Interviewer: The target is the bacterial small ribosomal subunit protein bS16: MSVSIKLARMGTKNNAFYRIIAGTTRSKVDGKNLEVLGTYNPKLKKLDIDKKKFESWTKKGAILTEGVRKILKNK

The starting binder is a nanobody, numbered sequentially rather than by an antibody scheme: QLQLVESGGGLVQPGGSLRLSCEASGFTISDYAIYWYRQAPGKQRELVAFIVSDFGIYYADSVKGRFTISRDNAKNTVYLQMNSLRPEDTAIYYCVTPRYRRGRPARYWGKGTPVTVSS

A model of the two together, with the target as the first chain:
Amino acid sequence: MSVSIKLARMGTKNNAFYRIIAGTTRSKVDGKNLEVLGTYNPKLKKLDIDKKKFESWTKKGAILTEGVRKILKNK
Amino acid sequence: QLQLVESGGGLVQPGGSLRLSCEASGFTISDYAIYWYRQAPGKQRELVAFIVSDFGIYYADSVKGRFTISRDNAKNTVYLQMNSLRPEDTAIYYCVTPRYRRGRPARYWGKGTPVTVSS
């Protein structure tokens, strides 16, 4: 089973922010097999992520999308 | 071509230490989650540890307190320092990074580096 951690864009046209979500690679954002791990505000560069949940999905071999990798690199 | 190469395995007595290396070529190792797995003869591969950029580090309960994962960005290398080794740590050790290739999830296993802990 292939799992990923990815960003879901929220907010308005000029004021975007993101949920960080985990689920199977093909699951939809609003599916029951999704878990919200946190949020990222790019204007404030504020990352809020549940490390235990993130660890749980990463143990399953979750693929971090490029957007997630960039956010984690900038901490 | 993205590649991870394991090295540093060997024969060591119980209680001894080894440091494994996972050297990346074709990509910047700090951009990716790097996992160490091991596989003992006749058993399935098991997760040992991972490091995700500067964000976090995980250890399996069986190695916590004995193994340390670290990264040297200048050498594009992740290390696994293994202390207080036990016979049950005997395995082939692999480093991997799960990633997309052409939009599809992929993992690429190398040859690994064998570790034998024996009196």

Where does it sit?

Designer: The structures and the effects of substitutions are all inferred from a computer model of the interface, not measured. The nanobody's CDR2 region covers the target helix carrying Phe54, Glu55, Thr58 and Lys59. CDR1 reaches target Arg69 and Lys73 on another helix, and CDR3 meets target Ser2 and the loop around Ile63. Substituted residues are always the binder's, and the partners they touch are the target's.

Interviewer: The first step is Ser53Phe + Pro98Val. Ser53 has no steady contact, and Pro98 grazes Gly61 and Ile63. What happens?

Designer: The predicted effect is positive, and both are kept. Phe53 lies against Arg69, Leu72 and Lys73, while Val98 rests on Ile63. The ring probably suits the leucine and the long nonpolar stems of the charged residues, though either substitution could be responsible.

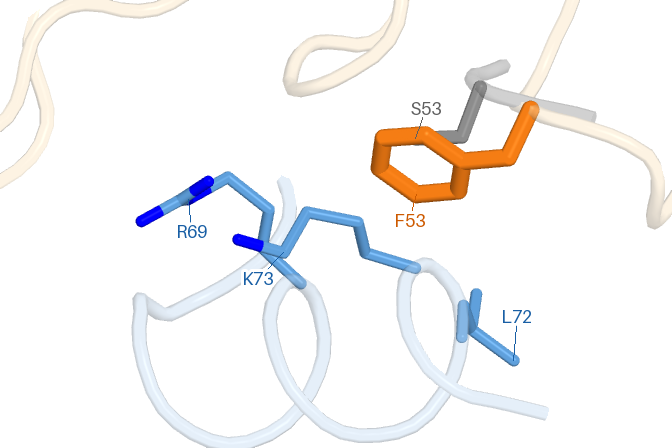
Ser53Phe beside target Arg69, Leu72 and Lys73, with the old side chain gray, the new one orange and the target's residues blue. Throughout, dashed lines are the polar contacts of just the one model drawn; the description keeps to bonds found in a majority of the models.

Interviewer: What about Ile34Met + Tyr100Leu + Pro105Arg? Ile34 has no steady partner, and Pro105 touches Ile63. Tyr100 lies along Leu64, Thr65, Glu66 and Arg69, hydrogen bonding to the Leu64 backbone.

Designer: The predicted effect is neutral, so the best design so far stands. The pose shifts, Leu100 meets Ile63, and Arg105 bonds to the backbone of Met1, Lys60 and Gly61. These gains may simply offset the lost tyrosine contacts.

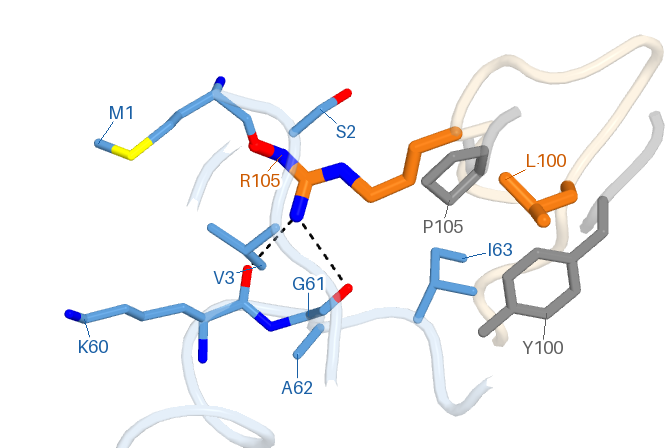
Pro105Arg and Tyr100Leu near target Met1, Lys60, Gly61 and Ile63, with the old binder laid onto the new pose.

Interviewer: And Ile29Leu + Ser30Gly + Phe53Ala? Of these, only Phe53 has steady contacts, with Arg69, Leu72 and Lys73.

Designer: Strongly negative in the prediction, with no reliable placement of the binder. Losing the ring is a plausible cause, but the CDR1 substitutions could also unsettle their loop.

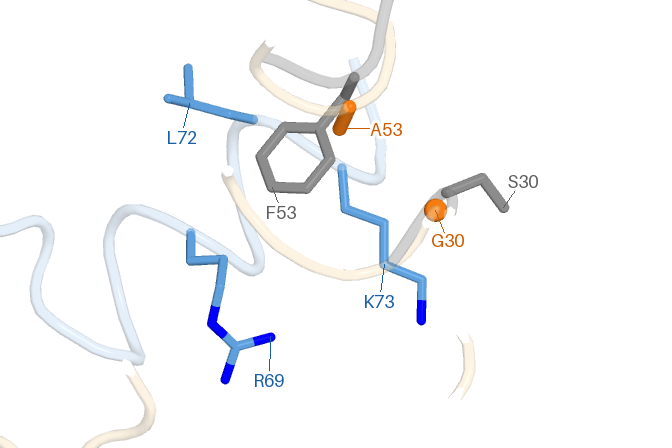
Phe53Ala and Ser30Gly with target Arg69, Leu72 and Lys73.

Interviewer: In Ala33Pro + Pro105Gln, the alanine has no steady partner and the proline leans on Ile63. How does that fare?

Designer: This pair has a positive predicted effect and is carried forward. Pro33 contacts Leu64 and Arg69, and Gln105 touches Ile63 and Thr65. Proline may stiffen CDR1 while glutamine frees CDR3, but their contributions cannot be separated.

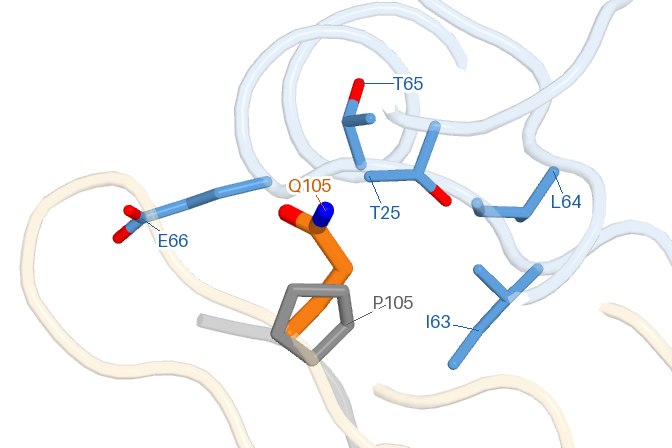
Pro105Gln near target Ile63, Leu64 and Thr65.

Interviewer: Take Ile34Met + Gly56Thr + Tyr100Leu. Ile34 and Gly56 lack steady contacts, while Tyr100 still lies along Leu64, Thr65, Glu66 and Arg69.

Designer: The predicted effect is positive, making this the best design so far. Thr56 touches Phe54 and hydrogen bonds to Glu55, Leu100 sits on Ile63, and Met34 finds no partner. The pose shifts, and binder Tyr35 regains a bond to the Thr58 backbone that the first step had removed. Ile34Met and Tyr100Leu also appeared in the neutral step, which suggests Thr56 helps, but positions 33 and 105 differed there too.

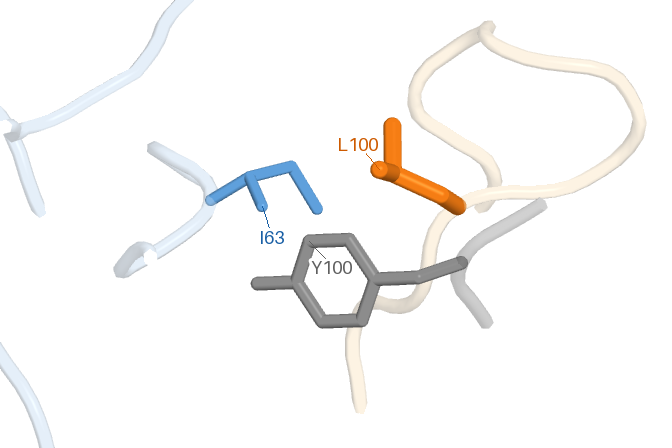
Tyr100Leu beside target Ile63, with the old binder laid onto the new pose.

Interviewer: What does Gly103Arg + Gln105Ile do? Gly103 brushes Ser2. Gln105 now touches Ser2 and Ile63, bonds through its own backbone to Ser2, and bonds to the backbone of Lys60 and Gly61.

Designer: It has a large negative predicted effect. Arg103 finds no steady partner, and Ile105 keeps the packing without the hydrogen bonds. That exposed target backbone probably needs a donor, which isoleucine's side chain lacks.

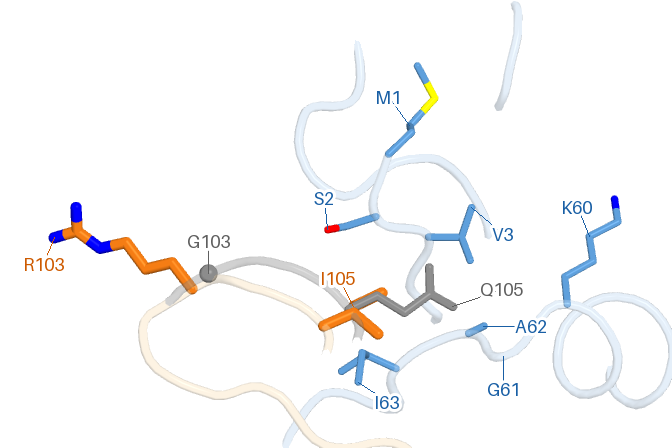
Gln105Ile and Gly103Arg near target Ser2, Lys60, Gly61 and Ile63.

Interviewer: Next is Pro33Gly + Tyr35Phe + Val98Thr. Pro33 touches Leu64, Tyr35 bonds to Thr58, and Val98 covers Gly61 and Ile63.

Designer: The prediction is strongly negative. Gly33 loses contact, Phe35 touches Thr58 but has no hydroxyl for the bond, and Thr98 keeps only Ile63. Binder Gln105 also loses its bonds to Ser2 and Lys60, so several losses may add up.

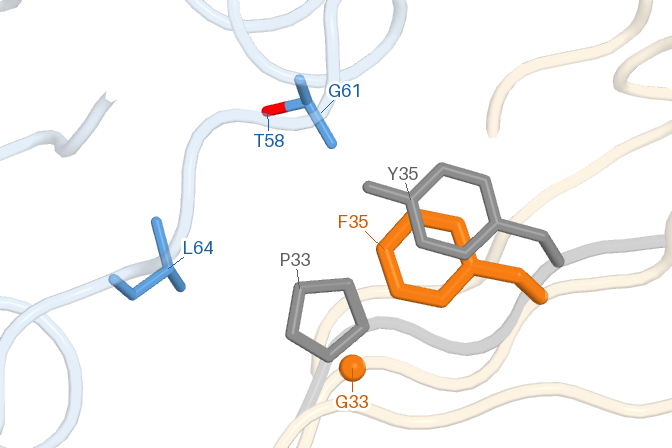
Tyr35Phe and Pro33Gly with target Thr58, Gly61 and Leu64.

Interviewer: How about Val52Met + Phe55Gln + Gln105Leu? Val52 touches Phe54, Phe55 nestles among Ile49, Lys51, Phe54 and Leu72, and Gln105 holds Ser2, Lys60 and Gly61.

Designer: The predicted effect is sharply negative. No trustworthy pose emerges, so new contacts cannot be read. Putting a polar group in a greasy patch while removing the donor at 105 may weaken both areas.

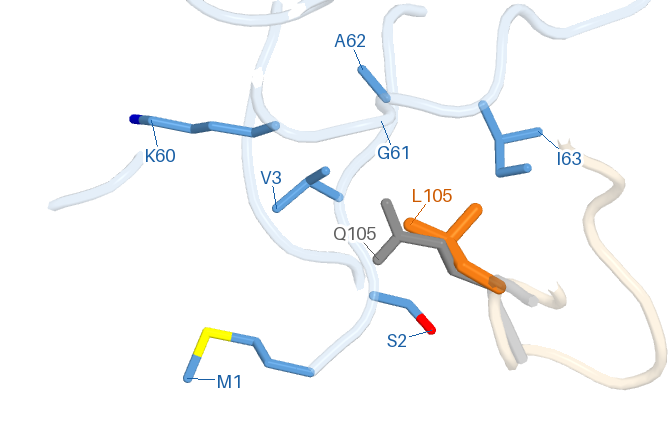
Gln105Leu near target Ser2, Lys60 and Gly61, with the variant laid onto the earlier design's pose.

Interviewer: And Ser30Gly + Gln105Glu? Ser30 only skims Lys73, while Gln105 has its bonds to Ser2, Lys60 and Gly61.

Designer: A large negative effect is predicted. Gly30 still skims Lys73, and Glu105 touches Ser2 and Ile63 without those bonds. Glutamate has nearly glutamine's shape but cannot donate to backbone carbonyls. That points to the amide, although the glycine may contribute.

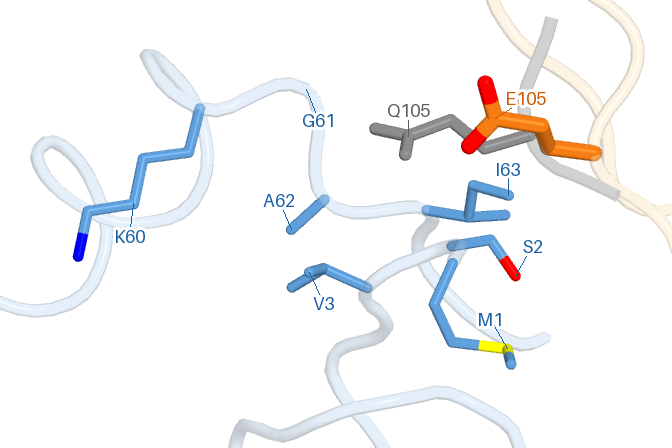
Gln105Glu near target Ser2, Lys60, Gly61 and Ile63.

Interviewer: Consider Phe50Trp + Leu100Tyr. Phe50 spans Glu55, Thr58 and Lys59, and Leu100 rests on Ile63.

Designer: Here the predicted effect is strongly negative. The pose shifts, with Trp50 on Phe54 and Thr58, and Tyr100 back along Leu64, Thr65, Glu66 and Arg69. Binder Tyr35 loses Thr58 entirely. The bulkier pair may tilt the binder away from that contact.

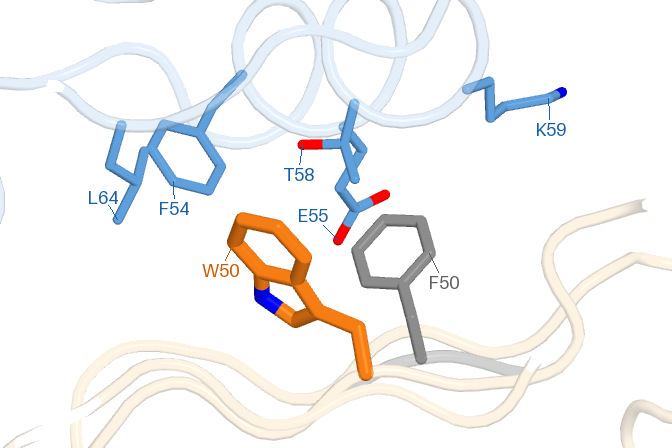
Phe50Trp with target Phe54, Glu55, Thr58 and Lys59.

Interviewer: What of Phe50Tyr + Leu100Phe, starting from those same contacts with the helix and Ile63?

Designer: Its predicted effect is negative. Tyr50 hydrogen bonds to Thr58, but the pose shifts, Phe100 settles where Tyr100 did, and binder Tyr35 again loses Thr58. The new bond apparently does not repay the rearrangement.

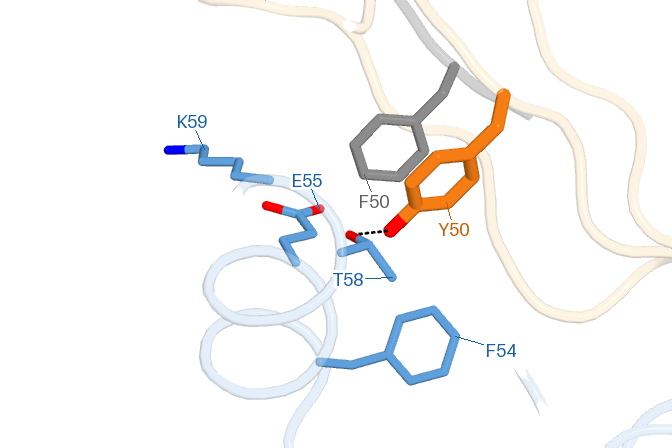
Phe50Tyr with target Phe54, Glu55, Thr58 and Lys59.

Interviewer: Val98His + Gln105Tyr replaces the valine on Gly61 and Ile63, and the glutamine bonded to Ser2, Lys60 and Gly61. The result?

Designer: Negative, by the prediction. His98 bonds to the Leu64 backbone and Tyr105 to the Glu66 backbone, but the glutamine's bonds disappear, as does the one from binder Tyr35 to Thr58. Where a hydrogen bond sits seems to matter more than simply having one.

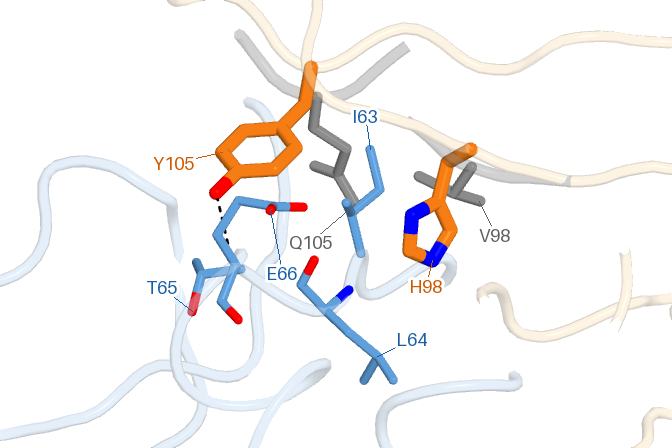
Gln105Tyr and Val98His near target Ile63 through Glu66, with the old binder laid onto the new pose.

Interviewer: Then Thr56Leu + Val98Asn + Leu100Tyr? Thr56 touches Phe54 and bonds to Glu55, while Val98 and Leu100 share Ile63.

Designer: The predicted effect is negative. Leu56 packs without the bond, Asn98 stays on Ile63, and Tyr100 moves to Ser4 and Thr65. Binder Tyr35 loses its bond too. Poorer nonpolar cover for target Ile63 may add to the cost.

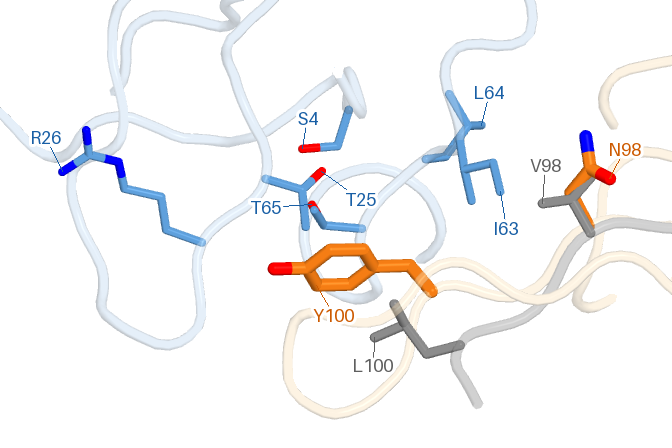
Leu100Tyr and Val98Asn near target Ser4, Ile63 and Thr65, with the old binder laid onto the new pose.

Interviewer: What follows from Phe53Gly + Thr56Gly + Gln105Pro? Phe53 now covers Leu64, Arg69, Leu72 and Lys73. Thr56 bonds to Glu55, and Gln105 to Ser2, Lys60 and Gly61.

Designer: A strongly negative predicted effect. Gly53 hardly reaches Leu72, Gly56 has no steady contact, and Pro105 touches Ser2 and Ile63 without bonding. Contacts thin out in all three places, so none can be singled out.

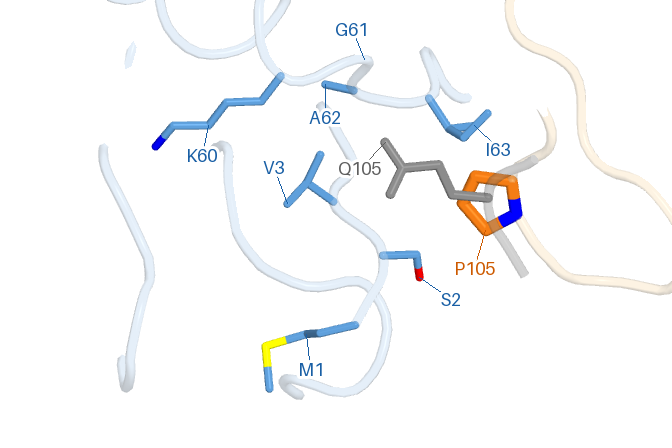
Gln105Pro near target Ser2, Lys60, Gly61 and Ile63.

Interviewer: Tyr35Phe + Thr56Asp changes the residues that bond to the Thr58 backbone and to Glu55. How does it compare?

Designer: The effect is predicted to be negative. Phe35 keeps only its packing on Thr58, and Asp56 puts a negative charge beside Glu55. The missing hydroxyl and the repulsion are both plausible causes.

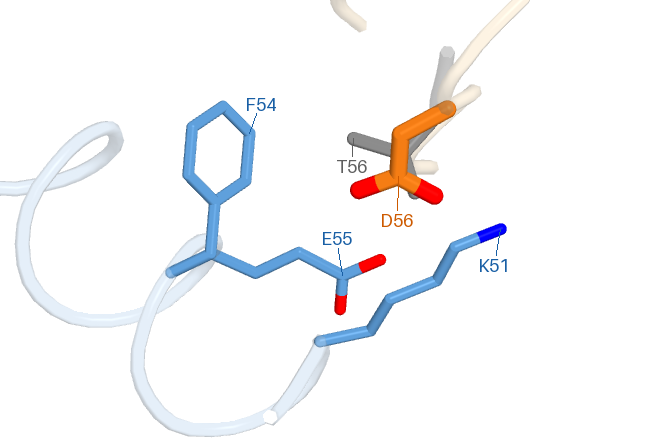
Thr56Asp with target Lys51, Phe54 and Glu55.

Interviewer: And Phe53Asp + Thr56Lys? The ring lies on the patch around Leu72, and the threonine on Phe54 and Glu55.

Designer: The prediction comes out heavily negative. Lys56 forms a salt bridge with Glu55, but Asp53 only grazes Lys73, and binder Phe55 loses its backbone bond to Lys51. Despite the positive charges nearby, position 53 appears to need nonpolar bulk.

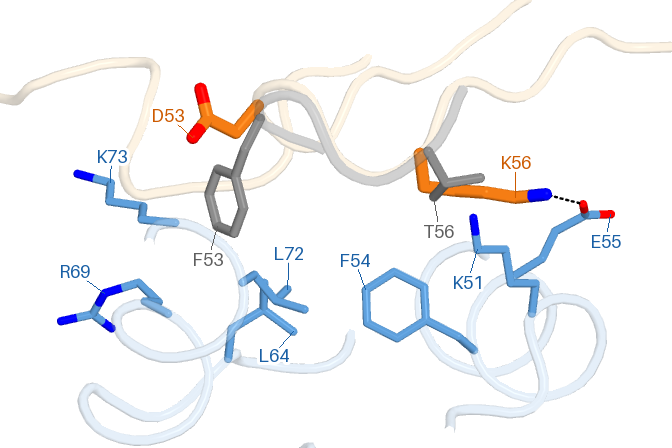
Thr56Lys and Phe53Asp with target Glu55, Arg69, Leu72 and Lys73.

Interviewer: What about Phe53Leu + Phe55Val? Both rings touch Leu72, with Phe53 extending to Leu64, Arg69 and Lys73, and Phe55 to Ile49, Lys51 and Phe54.

Designer: That step has a negative predicted effect. Leu53 retains only Arg69, and Val55 only Phe54 and Leu72. Both remain hydrophobic but are probably too small to span this surface.

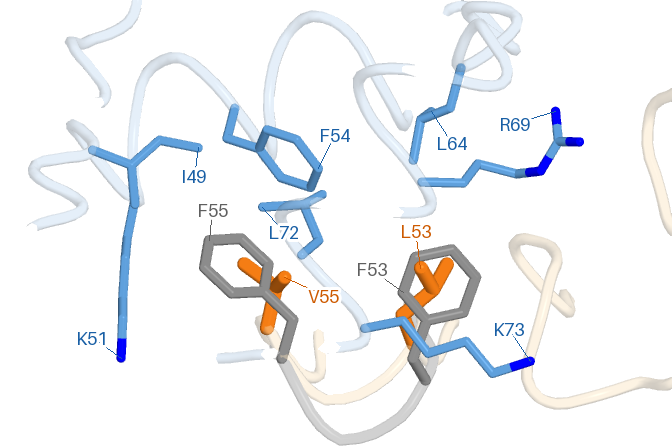
Phe55Val and Phe53Leu with target Ile49, Phe54, Arg69 and Leu72.

Interviewer: Pro33Asp + Phe53Met replaces two residues touching Leu64, the ring also covering Arg69, Leu72 and Lys73. What happens?

Designer: The predicted effect is strongly negative, and the binder cannot be placed with confidence. Contacts therefore offer no explanation, though a charge beside target Leu64 or a flexible chain replacing the ring could be costly.

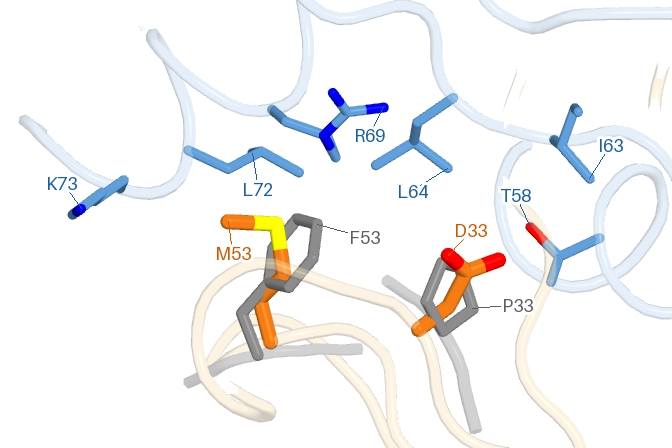
Phe53Met and Pro33Asp with target Leu64, Arg69, Leu72 and Lys73.

Interviewer: How does Asp31Ser + Phe53Trp + Gln105Thr fare? Asp31 forms a salt bridge with Lys73, Phe53 covers the Leu72 patch, and Gln105 bonds to Ser2, Lys60 and Gly61.

Designer: The predicted effect is negative. Trp53 keeps the same partners, Ser31 trades the salt bridge for a hydrogen bond, and Thr105 merely touches Ser2. The cost may lie at 31 and 105, leaving tryptophan's own effect unclear.

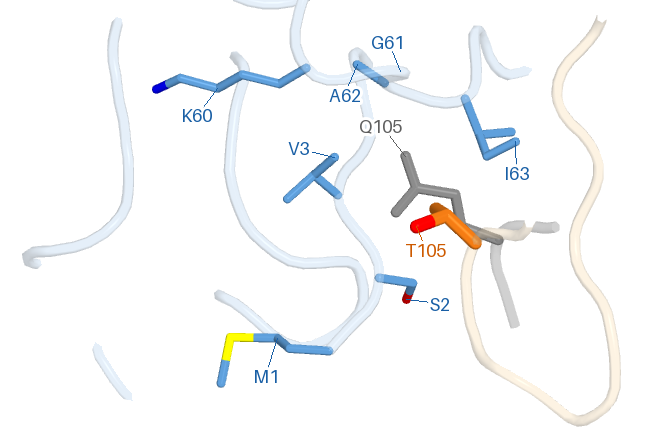
Gln105Thr near target Ser2, Lys60, Gly61 and Ile63.

Interviewer: Which design comes out best overall?

Designer: The one from the fifth step, carrying Ala33Pro + Ile34Met + Ser53Phe + Gly56Thr + Pro98Val + Tyr100Leu + Pro105Gln. It is predicted to be far better than the start, with moderate confidence in its interface.

Its sequence is: QLQLVESGGGLVQPGGSLRLSCEASGFTISDYPMYWYRQAPGKQRELVAFIVFDFTIYYADSVKGRFTISRDNAKNTVYLQMNSLRPEDTAIYYCVTVRLRRGRQARYWGKGTPVTVSS

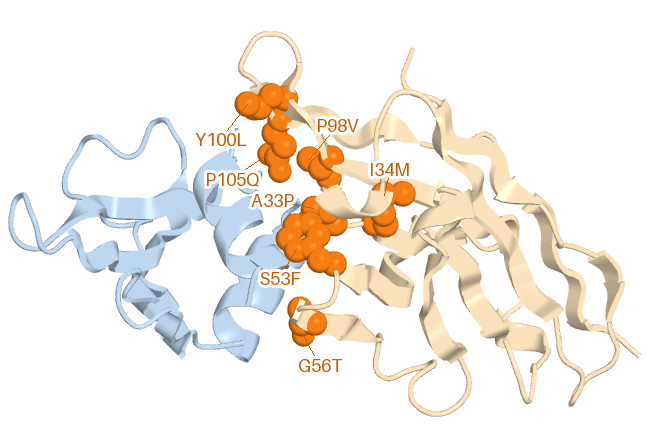
The whole final complex, with the target pale blue, the binder pale orange and side chains that differ from the start as orange spheres.

Interviewer: What does this target want from a binder?

Designer: The predictions favor aromatic rings at binder positions 53 and 55, covering the surface around target Phe54, Leu64 and Leu72. Phe50 lies on the Thr58 helix, while smaller nonpolar residues suit the target loop: Pro33 on Leu64, and Val98 and Leu100 on Ile63.

Around that packing, they favor well-placed polar groups: Gln105 donating to the backbone of Lys60 and Gly61, Tyr35 to the backbone of Thr58, Thr56 bonding to Glu55, and Asp31 pairing with Lys73.

They argue against shrinking the rings at 53 and 55, removing the donors at 35 and 105, placing acids at 33, 53, 56 or 105, and enlarging 50 and 100 together. Because every step combines substitutions, each preference at a single position remains an inference.